The starting design is a nanobody (VHH) modelled against a PUA domain-containing protein from the Methanomada group. Residues are numbered sequentially along each chain, not by an antibody scheme.

Target: MKIKKRYYLKKKKLKEVQEKLGDYAELIKPKSKVEIIETDLPDILLVDGEPLVMMLDDEPLPTVKGALKMDIKSSYVVVDMGAVKFVAKGADVMSPGIVDADPSIEEGNLVVIVEESHKKPLAVGRSLISGTEMIENREGKAVKSLHYIGDDIWNLEI

Starting design: QVQLQESGGGSVQAGGSLKLSCAASGRTDDIITMGWFRQAPGQDREFVATILLEVYPDYADSVKGRFTISRDNAKNTGYLQMNSLKPEDTAVYYCAARSAYFRGGPGEMNYWGQGTQVTVSS

The two are predicted to dock like this:
Amino acid sequence: MKIKKRYYLKKKKLKEVQEKLGDYAELIKPKSKVEIIETDLPDILLVDGEPLVMMLDDEPLPTVKGALKMDIKSSYVVVDMGAVKFVAKGADVMSPGIVDADPSIEEGNLVVIVEESHKKPLAVGRSLISGTEMIENREGKAVKSLHYIGDDIWNLEI
Amino acid sequence: QVQLQESGGGSVQAGGSLKLSCAASGRTDDIITMGWFRQAPGQDREFVATILLEVYPDYADSVKGRFTISRDNAKNTGYLQMNSLKPEDTAVYYCAARSAYFRGGPGEMNYWGQGTQVTVSS
């Protein structure tokens, strides 16, 4: 991962990001200093120096490190313990491995993938089906993995 | 099959430190969680700490801030660094592990070590 530029995010853009983050906007406190790192991969927002938000096609999503700092209340996909080691290595999520999902998820939404025991985040991805279909389907791919524990974003050094 | 062997137990004065190790052997690449439990005389076995993968530790409230769990998958070894030890930490400490294919409840462990004695004198 190569850093191209690093600068503070302007107030107008920061407000837009916070609105799109929804419940995840709590990662950015009122006095937080937010920088954007432009990379050869997704752009990363540093919240008080920590890489807590990633930007994909102008859509913000928490990184796995960002998701770890908060209670995940929406856009969650819960995988069974049998799926954990595959998801933690960057595998896409298949419907049979899903034990619960936020029913408000729509196809194309960004989602946080967590494990069922303690709801710890393993990855973030893009849904390929609705949250309702994730629970109902017995086969097929449900989430495209975009970022996971141990990838270049997780290992980003500032 | 996974076998777990604890080491590093012993006696220490209150306020001291010990580091426990748990060597795993067998089908270790299937392990997703390692943990430590303890049992004092006349007590039930109690949770001390777990670590999911190498990344997500969890602790009993009684040890938070004093104990640190870690895991080195390259060495197939888990560790429990115990600092600021108190007489009430005296117990047999058991290493435990959960494999990816275990069909018990989400927090249950399916492999256990034999235990190592930790004694903290006042």

All three binder loops reach the target. In CDR1, D30 forms a salt bridge with target K85, and I32 rests on M81. In CDR2, L52 meets target E115, L53 lies against the helical V84 and A88, and V55 touches W154. Binder Y56 sits among target L68, K120 and I149 and hydrogen-bonds to the backbone of P121. In CDR3, R98 touches target M81, A100 touches K85, and P106 lies on the E116–S117 loop, with a backbone hydrogen bond to S117.

Every structure here is a computed model, and every binding outcome is a prediction drawn from those models, not a measurement. Each trial puts one or more substitutions into the template, the best design up to that point.

## Trial 1: D29H

Q: What does D29H do in CDR1?

A: It is predicted to impair binding. Binder D29 only grazes target K85, yet with histidine there the complex cannot be modelled reliably. The negative charge may help attract the lysine even without close contact. The template keeps D29.

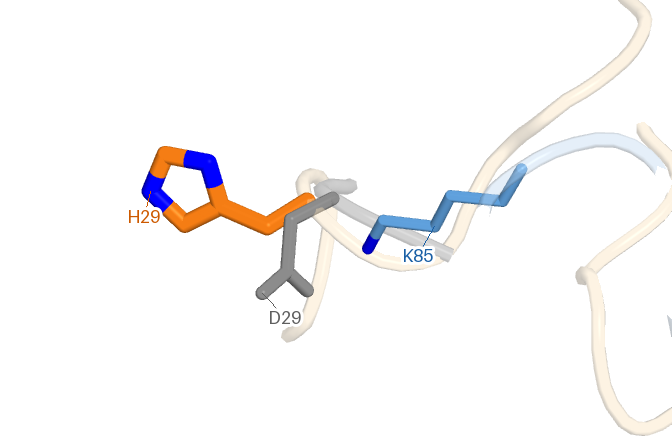
D29H beside target K85, with the old side chain in gray, the new one in orange and target residues in blue. Here and below, any dashes link polar atoms that lie close in one sampled model; the text counts only contacts that most of the models share.

## Trial 2: L53E

Q: How does L53E fare in CDR2?

A: It is inferior by the score and is dropped. Binder L53 lies against target V84 and A88, while the glutamate variant finds no dependable placement. A carboxylate probably loses favorable contact with water against these nonpolar side chains and gains little in return.

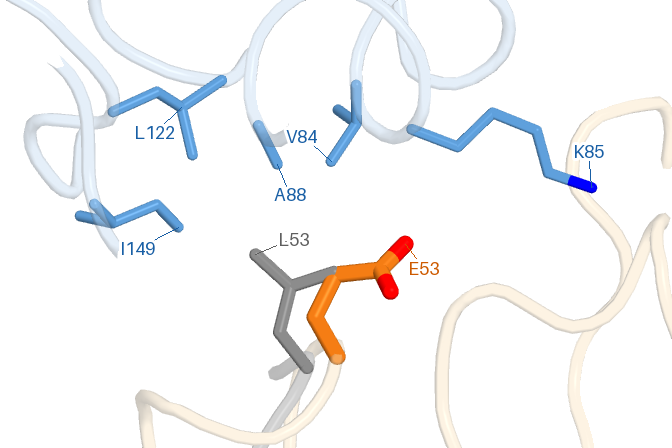
L53E with target V84, K85, A88, L122 and I149.

## Trial 3: T33I/F102D

Q: What happens with T33I in CDR1 and F102D in CDR3?

A: The pair is predicted to improve binding and becomes the template. Binder T33 has no consistent contact, but I33 reaches target M81, and neighboring I32 adds V84. Position 102 has no stable partner before or after, and P106 loses its packing against target E116 and S117. More nonpolar contact around the methionine is a plausible explanation, though neither substitution is tested alone.

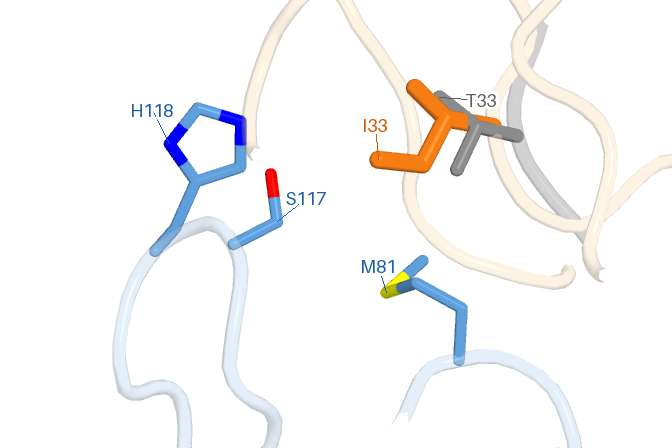
T33I with target M81, S117 and H118.

## Trial 4: I32V

Q: What is the effect of I32V in CDR1?

A: Predicted binding is about the same, so I32 stays. Valine, one carbon shorter, keeps target M81 and K85 but no longer reaches V84. Binder L53 shifts from V84 to K85, L52 loses E115, and G107 gains a backbone-to-backbone hydrogen bond with target S117. The gains and losses seem to cancel.

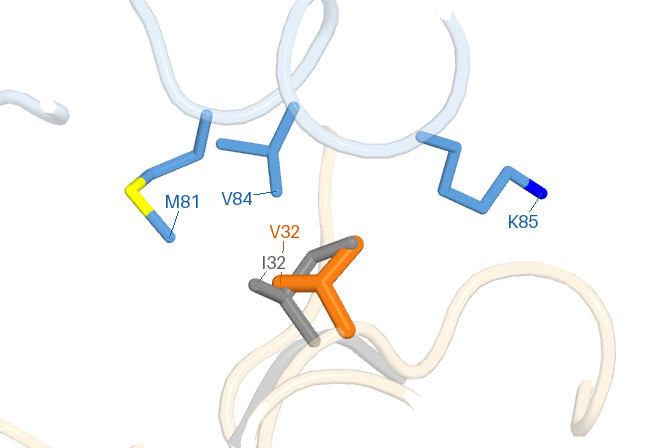
I32V with target M81, V84 and K85.

## Trial 5: G105P

Q: Does G105P in CDR3 make a difference?

A: The variant is roughly level by the score and is not adopted. Neither glycine nor proline holds a lasting contact with the target here. Proline restricts the backbone, which this loop appears to tolerate.

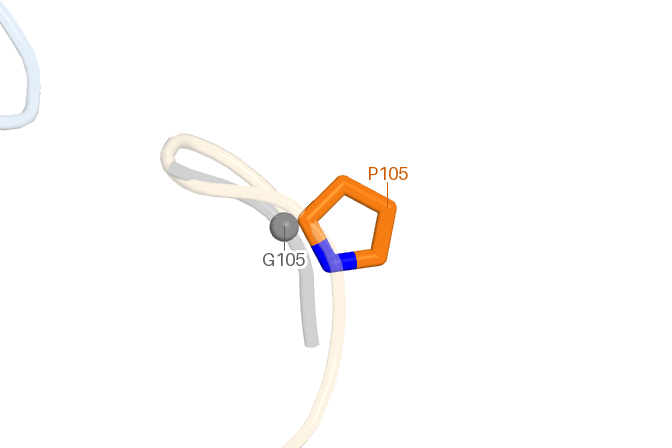
G105P, with no target residue close enough to be drawn.

## Trial 6: I33L/L52F

Q: What comes of I33L in CDR1 together with L52F in CDR2?

A: They are predicted to impair binding severely and are discarded. In the template, binder I33 touches target M81, and L52 lies against E115 and K120. The variant has no trustworthy pose. Both positions stay hydrophobic, so the altered branching or the bulky ring may be a poor fit, but the two cannot be separated.

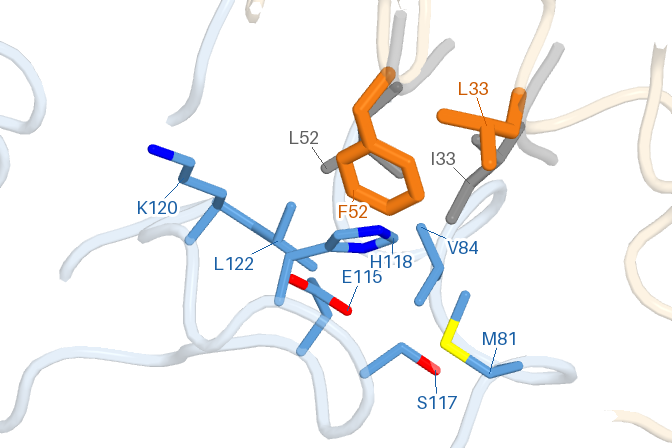
L52F and I33L with target M81, V84, E115, S117, H118, K120 and L122.

## Trial 7: L53Y

Q: How does L53Y in CDR2 compare with the template?

A: It is far inferior by the score, and leucine stays. Binder L53 rests on target V84, whereas the tyrosine variant cannot be placed with confidence. A long, rigid ring may not fit where the compact leucine meets the helix.

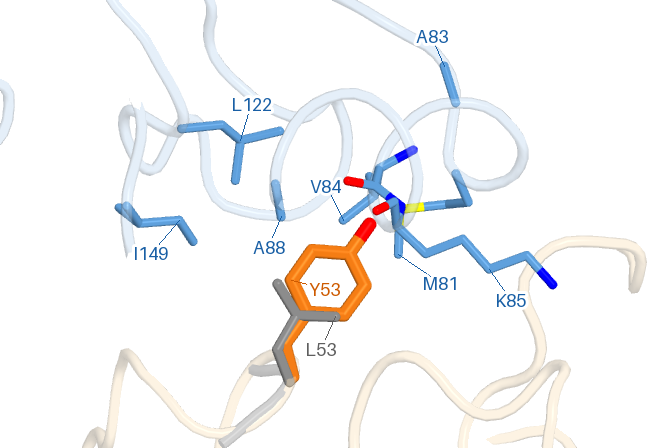
L53Y laid onto the earlier design's pose, with target residues including V84, K85 and A88.

## Trial 8: L52V/Y101P

Q: What do L52V in CDR2 and Y101P in CDR3 do together?

A: The pair is predicted to impair binding heavily and is set aside. Binder L52 contacts target E115 and K120, Y101 has no regular partner, and the variant's position is uncertain. Valine may be too short to reach the carbon stems of those charged residues, or proline may distort CDR3.

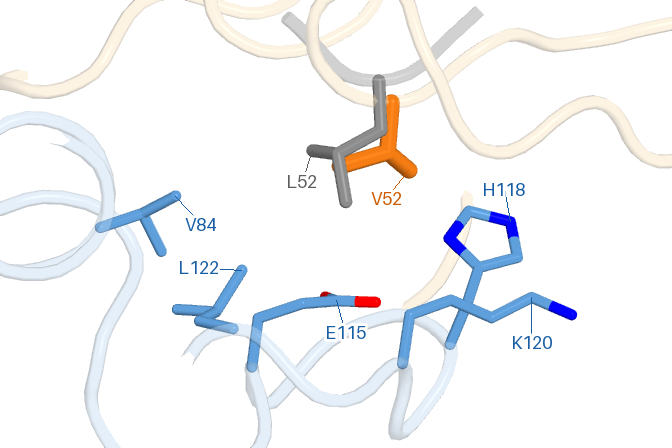
L52V with target V84, E115, H118, K120 and L122.

## Trial 9: L53Q/P106T

Q: What follows from L53Q in CDR2 with P106T in CDR3?

A: This variant is much inferior by the score, so the template stands. Binder L53 sits on target V84 and P106 just brushes S117, but no reliable complex emerges once both change. A polar amide likely suits the valine poorly, although losing proline's rigidity could also contribute.

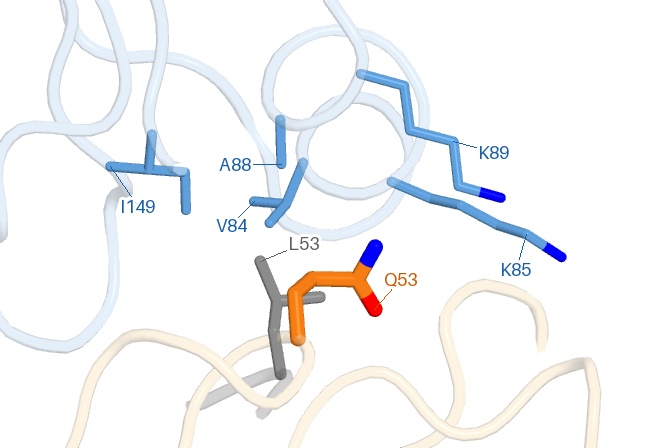
L53Q with target V84, K85, A88, K89 and I149.

## Trial 10: I32A

Q: How does I32A fare in CDR1?

A: It is predicted to impair binding sharply and is not kept. Binder I32 spans target M81, V84 and K85, and the alanine variant has no convincing pose. Since valine is tolerated, the position seems to need more nonpolar bulk than a lone methyl group offers.

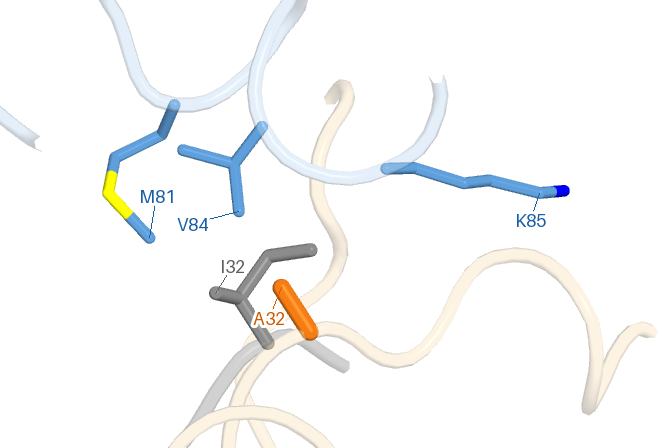
I32A with target M81, V84 and K85.

## Trial 11: R98Y

Q: What does R98Y do in CDR3?

A: It is superior by the score and joins the template. Binder R98 only skims target M81 by this stage, while Y98 settles against it. Binder A100 also gains contact with M81, and P106 returns to target E116. Aromatic rings pair well with methionine's sulfur and methyl group, which may explain the advantage over a flexible, charged arginine.

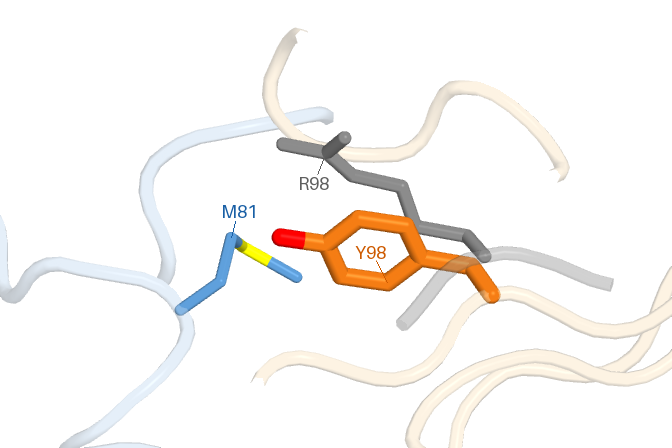
R98Y with target M81.

## Trial 12: L53S

Q: What is the effect of L53S in CDR2?

A: Serine is predicted to impair binding greatly, and L53 is retained. Leucine covers target V84, but the variant yields no dependable binding arrangement. A small, polar side chain probably leaves that hydrophobic surface uncovered.

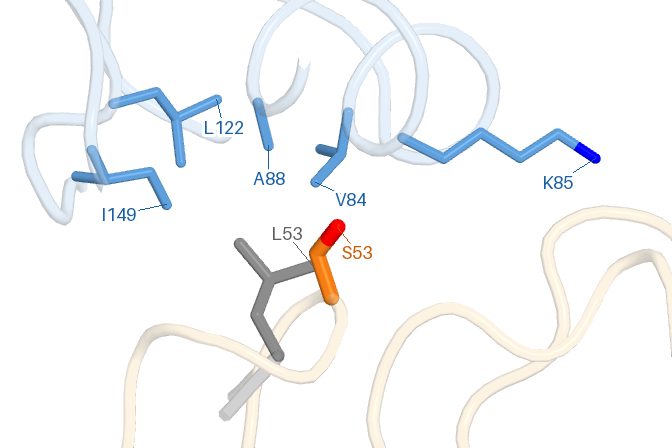
L53S with target V84, K85, A88, L122 and I149.

## Trial 13: D30E/L53F

Q: How do D30E in CDR1 and L53F in CDR2 fare together?

A: They are far inferior by the score, and neither is kept. The template pairs binder D30 with target K85 and L53 with V84, while the variant cannot be positioned reliably. Glutamate keeps the charge but lengthens the reach. Phenylalanine may crowd the helix, as suspected for tyrosine. Either could account for the result.

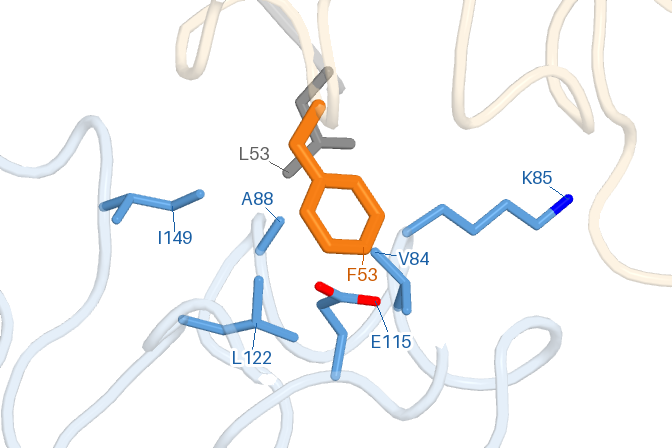
L53F laid onto the earlier design's pose, with target residues including V84, K85 and A88.

## Trial 14: D30Y/V55E

Q: What happens with D30Y in CDR1 and V55E in CDR2?

A: The combination is predicted to impair binding severely and is dropped. Tyrosine cannot reproduce binder D30's salt bridge to target K85, and glutamate puts a charge where V55 leans on target W154. Both are plausible costs, but with no credible pose for the variant, their shares are unknown.

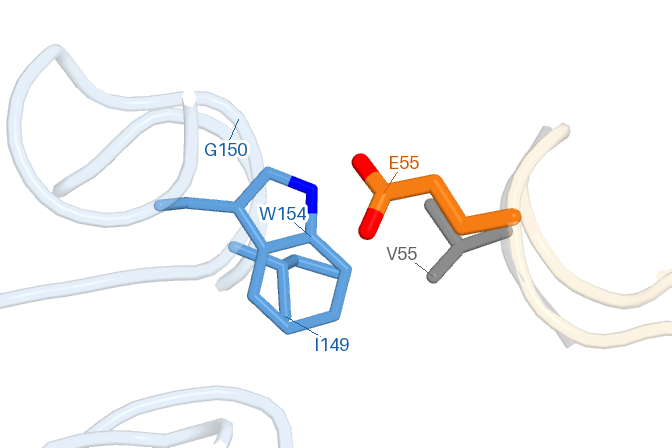
V55E laid onto the earlier design's pose, with target I149, G150 and W154.

## Trial 15: Y56I/G107L

Q: What comes of Y56I in CDR2 with G107L in CDR3?

A: The pair is much inferior by the score, leaving the template unchanged. Binder Y56 contacts target L68, K120 and W154 and hydrogen-bonds to the P121 backbone. Isoleucine keeps L68 and adds I149 but loses the rest. L107 presses against target S117, which glycine hardly reaches, while binder I33 regains M81 and V55 picks up I149. These additions do not compensate. Losing tyrosine's ring and hydroxyl is a likely cause, though leucine could also strain CDR3.

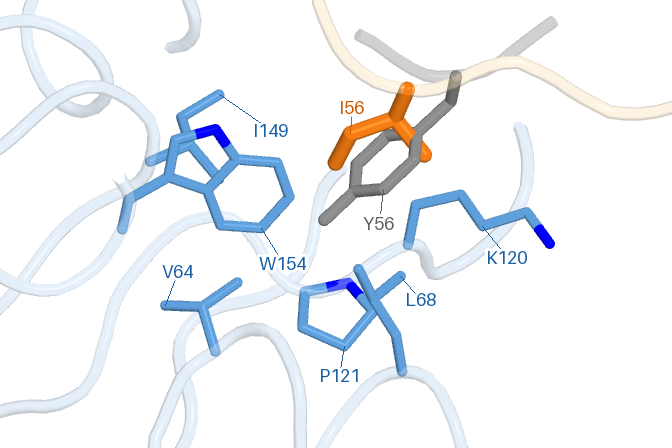
Y56I with target V64, L68, K120, P121, I149 and W154.

## Trial 16: A100S/G105P

Q: What do A100S and G105P do together in CDR3?

A: They are predicted to improve binding, and both enter the template. Binder S100 touches target M81 just as alanine does, and position 105 still has no steady partner, so the contacts do not explain the gain. G105P alone is neutral on an earlier template, which hints at a role for serine or the combination without establishing either.

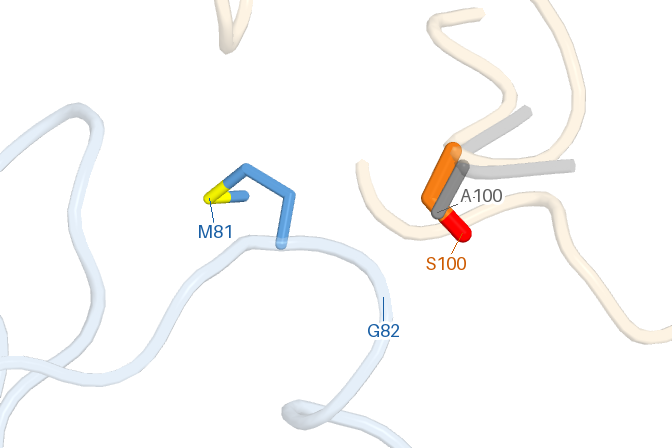
A100S with target M81 and G82.

## Trial 17: L53M/Y98H

Q: How do L53M in CDR2 and Y98H in CDR3 fare?

A: They are far inferior by the score and are not carried forward. Binder M53 extends leucine's contact with target V84 to K85 and A88, while I32 gains K85 and I33 gains M81. However, H98 scarcely reaches M81, and S100 loses it. The smaller, more polar ring may weaken CDR3's hold on that methionine, though M53 could also be costly despite its wider reach.

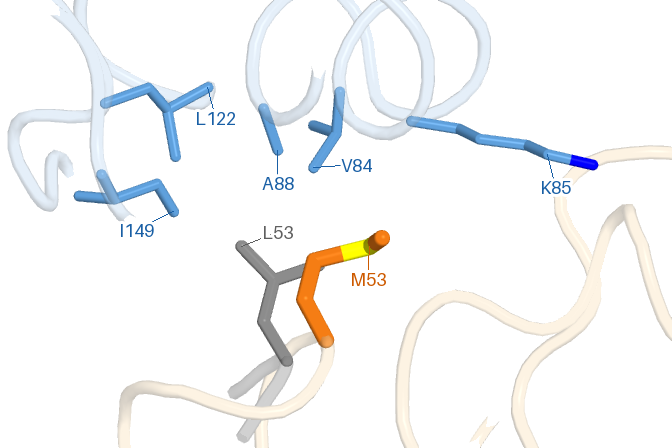
L53M with target V84, K85, A88, L122 and I149.

## What the target wants

The best design overall comes from trial 16 and carries T33I/R98Y/A100S/F102D/G105P. It is far superior to the start by the score, and its modelled interface is moderately confident.

Best design: QVQLQESGGGSVQAGGSLKLSCAASGRTDDIIIMGWFRQAPGQDREFVATILLEVYPDYADSVKGRFTISRDNAKNTGYLQMNSLKPEDTAVYYCAAYSSYDRGPPGEMNYWGQGTQVTVSS

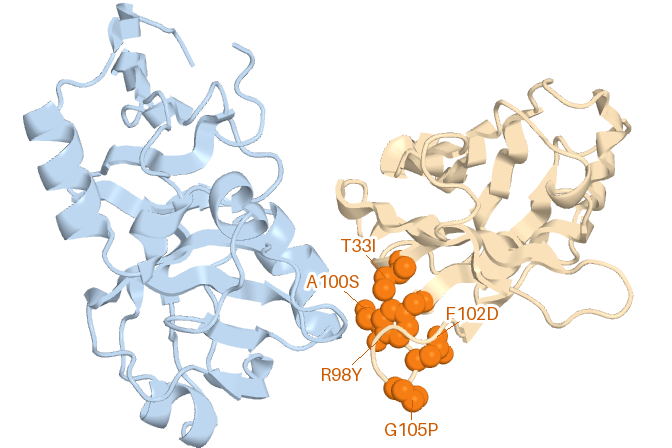
The whole final complex, with the target in pale blue, the binder in pale orange and the side chains that differ from the start as orange spheres.

The predictions favor close, largely nonpolar cover of the target helix bearing M81 and V84. Binder position 32 needs a branched side chain such as isoleucine or valine, and tyrosine is preferred over arginine at 98, with the small S100 beside it on M81. I33 arrives in a favorable pair, but its contact comes and goes. At 53, leucine outperforms every alternative tried: glutamate, tyrosine and serine alone, and glutamine, phenylalanine and methionine in pairs.

Around this core, the models favor keeping binder D30 paired with target K85, with acidic D29 nearby. They also favor L52 on E115, V55 on W154, P106 on E116, and Y56 among L68, K120 and W154 with its hydrogen bond to P121. Apart from D29, these positions are changed only in pairs, so their individual importance is less certain.

The predictions argue against shrinking position 32 to alanine, putting charged, polar or aromatic side chains at 53, and giving up the tyrosines at 56 and 98 for extra contacts elsewhere.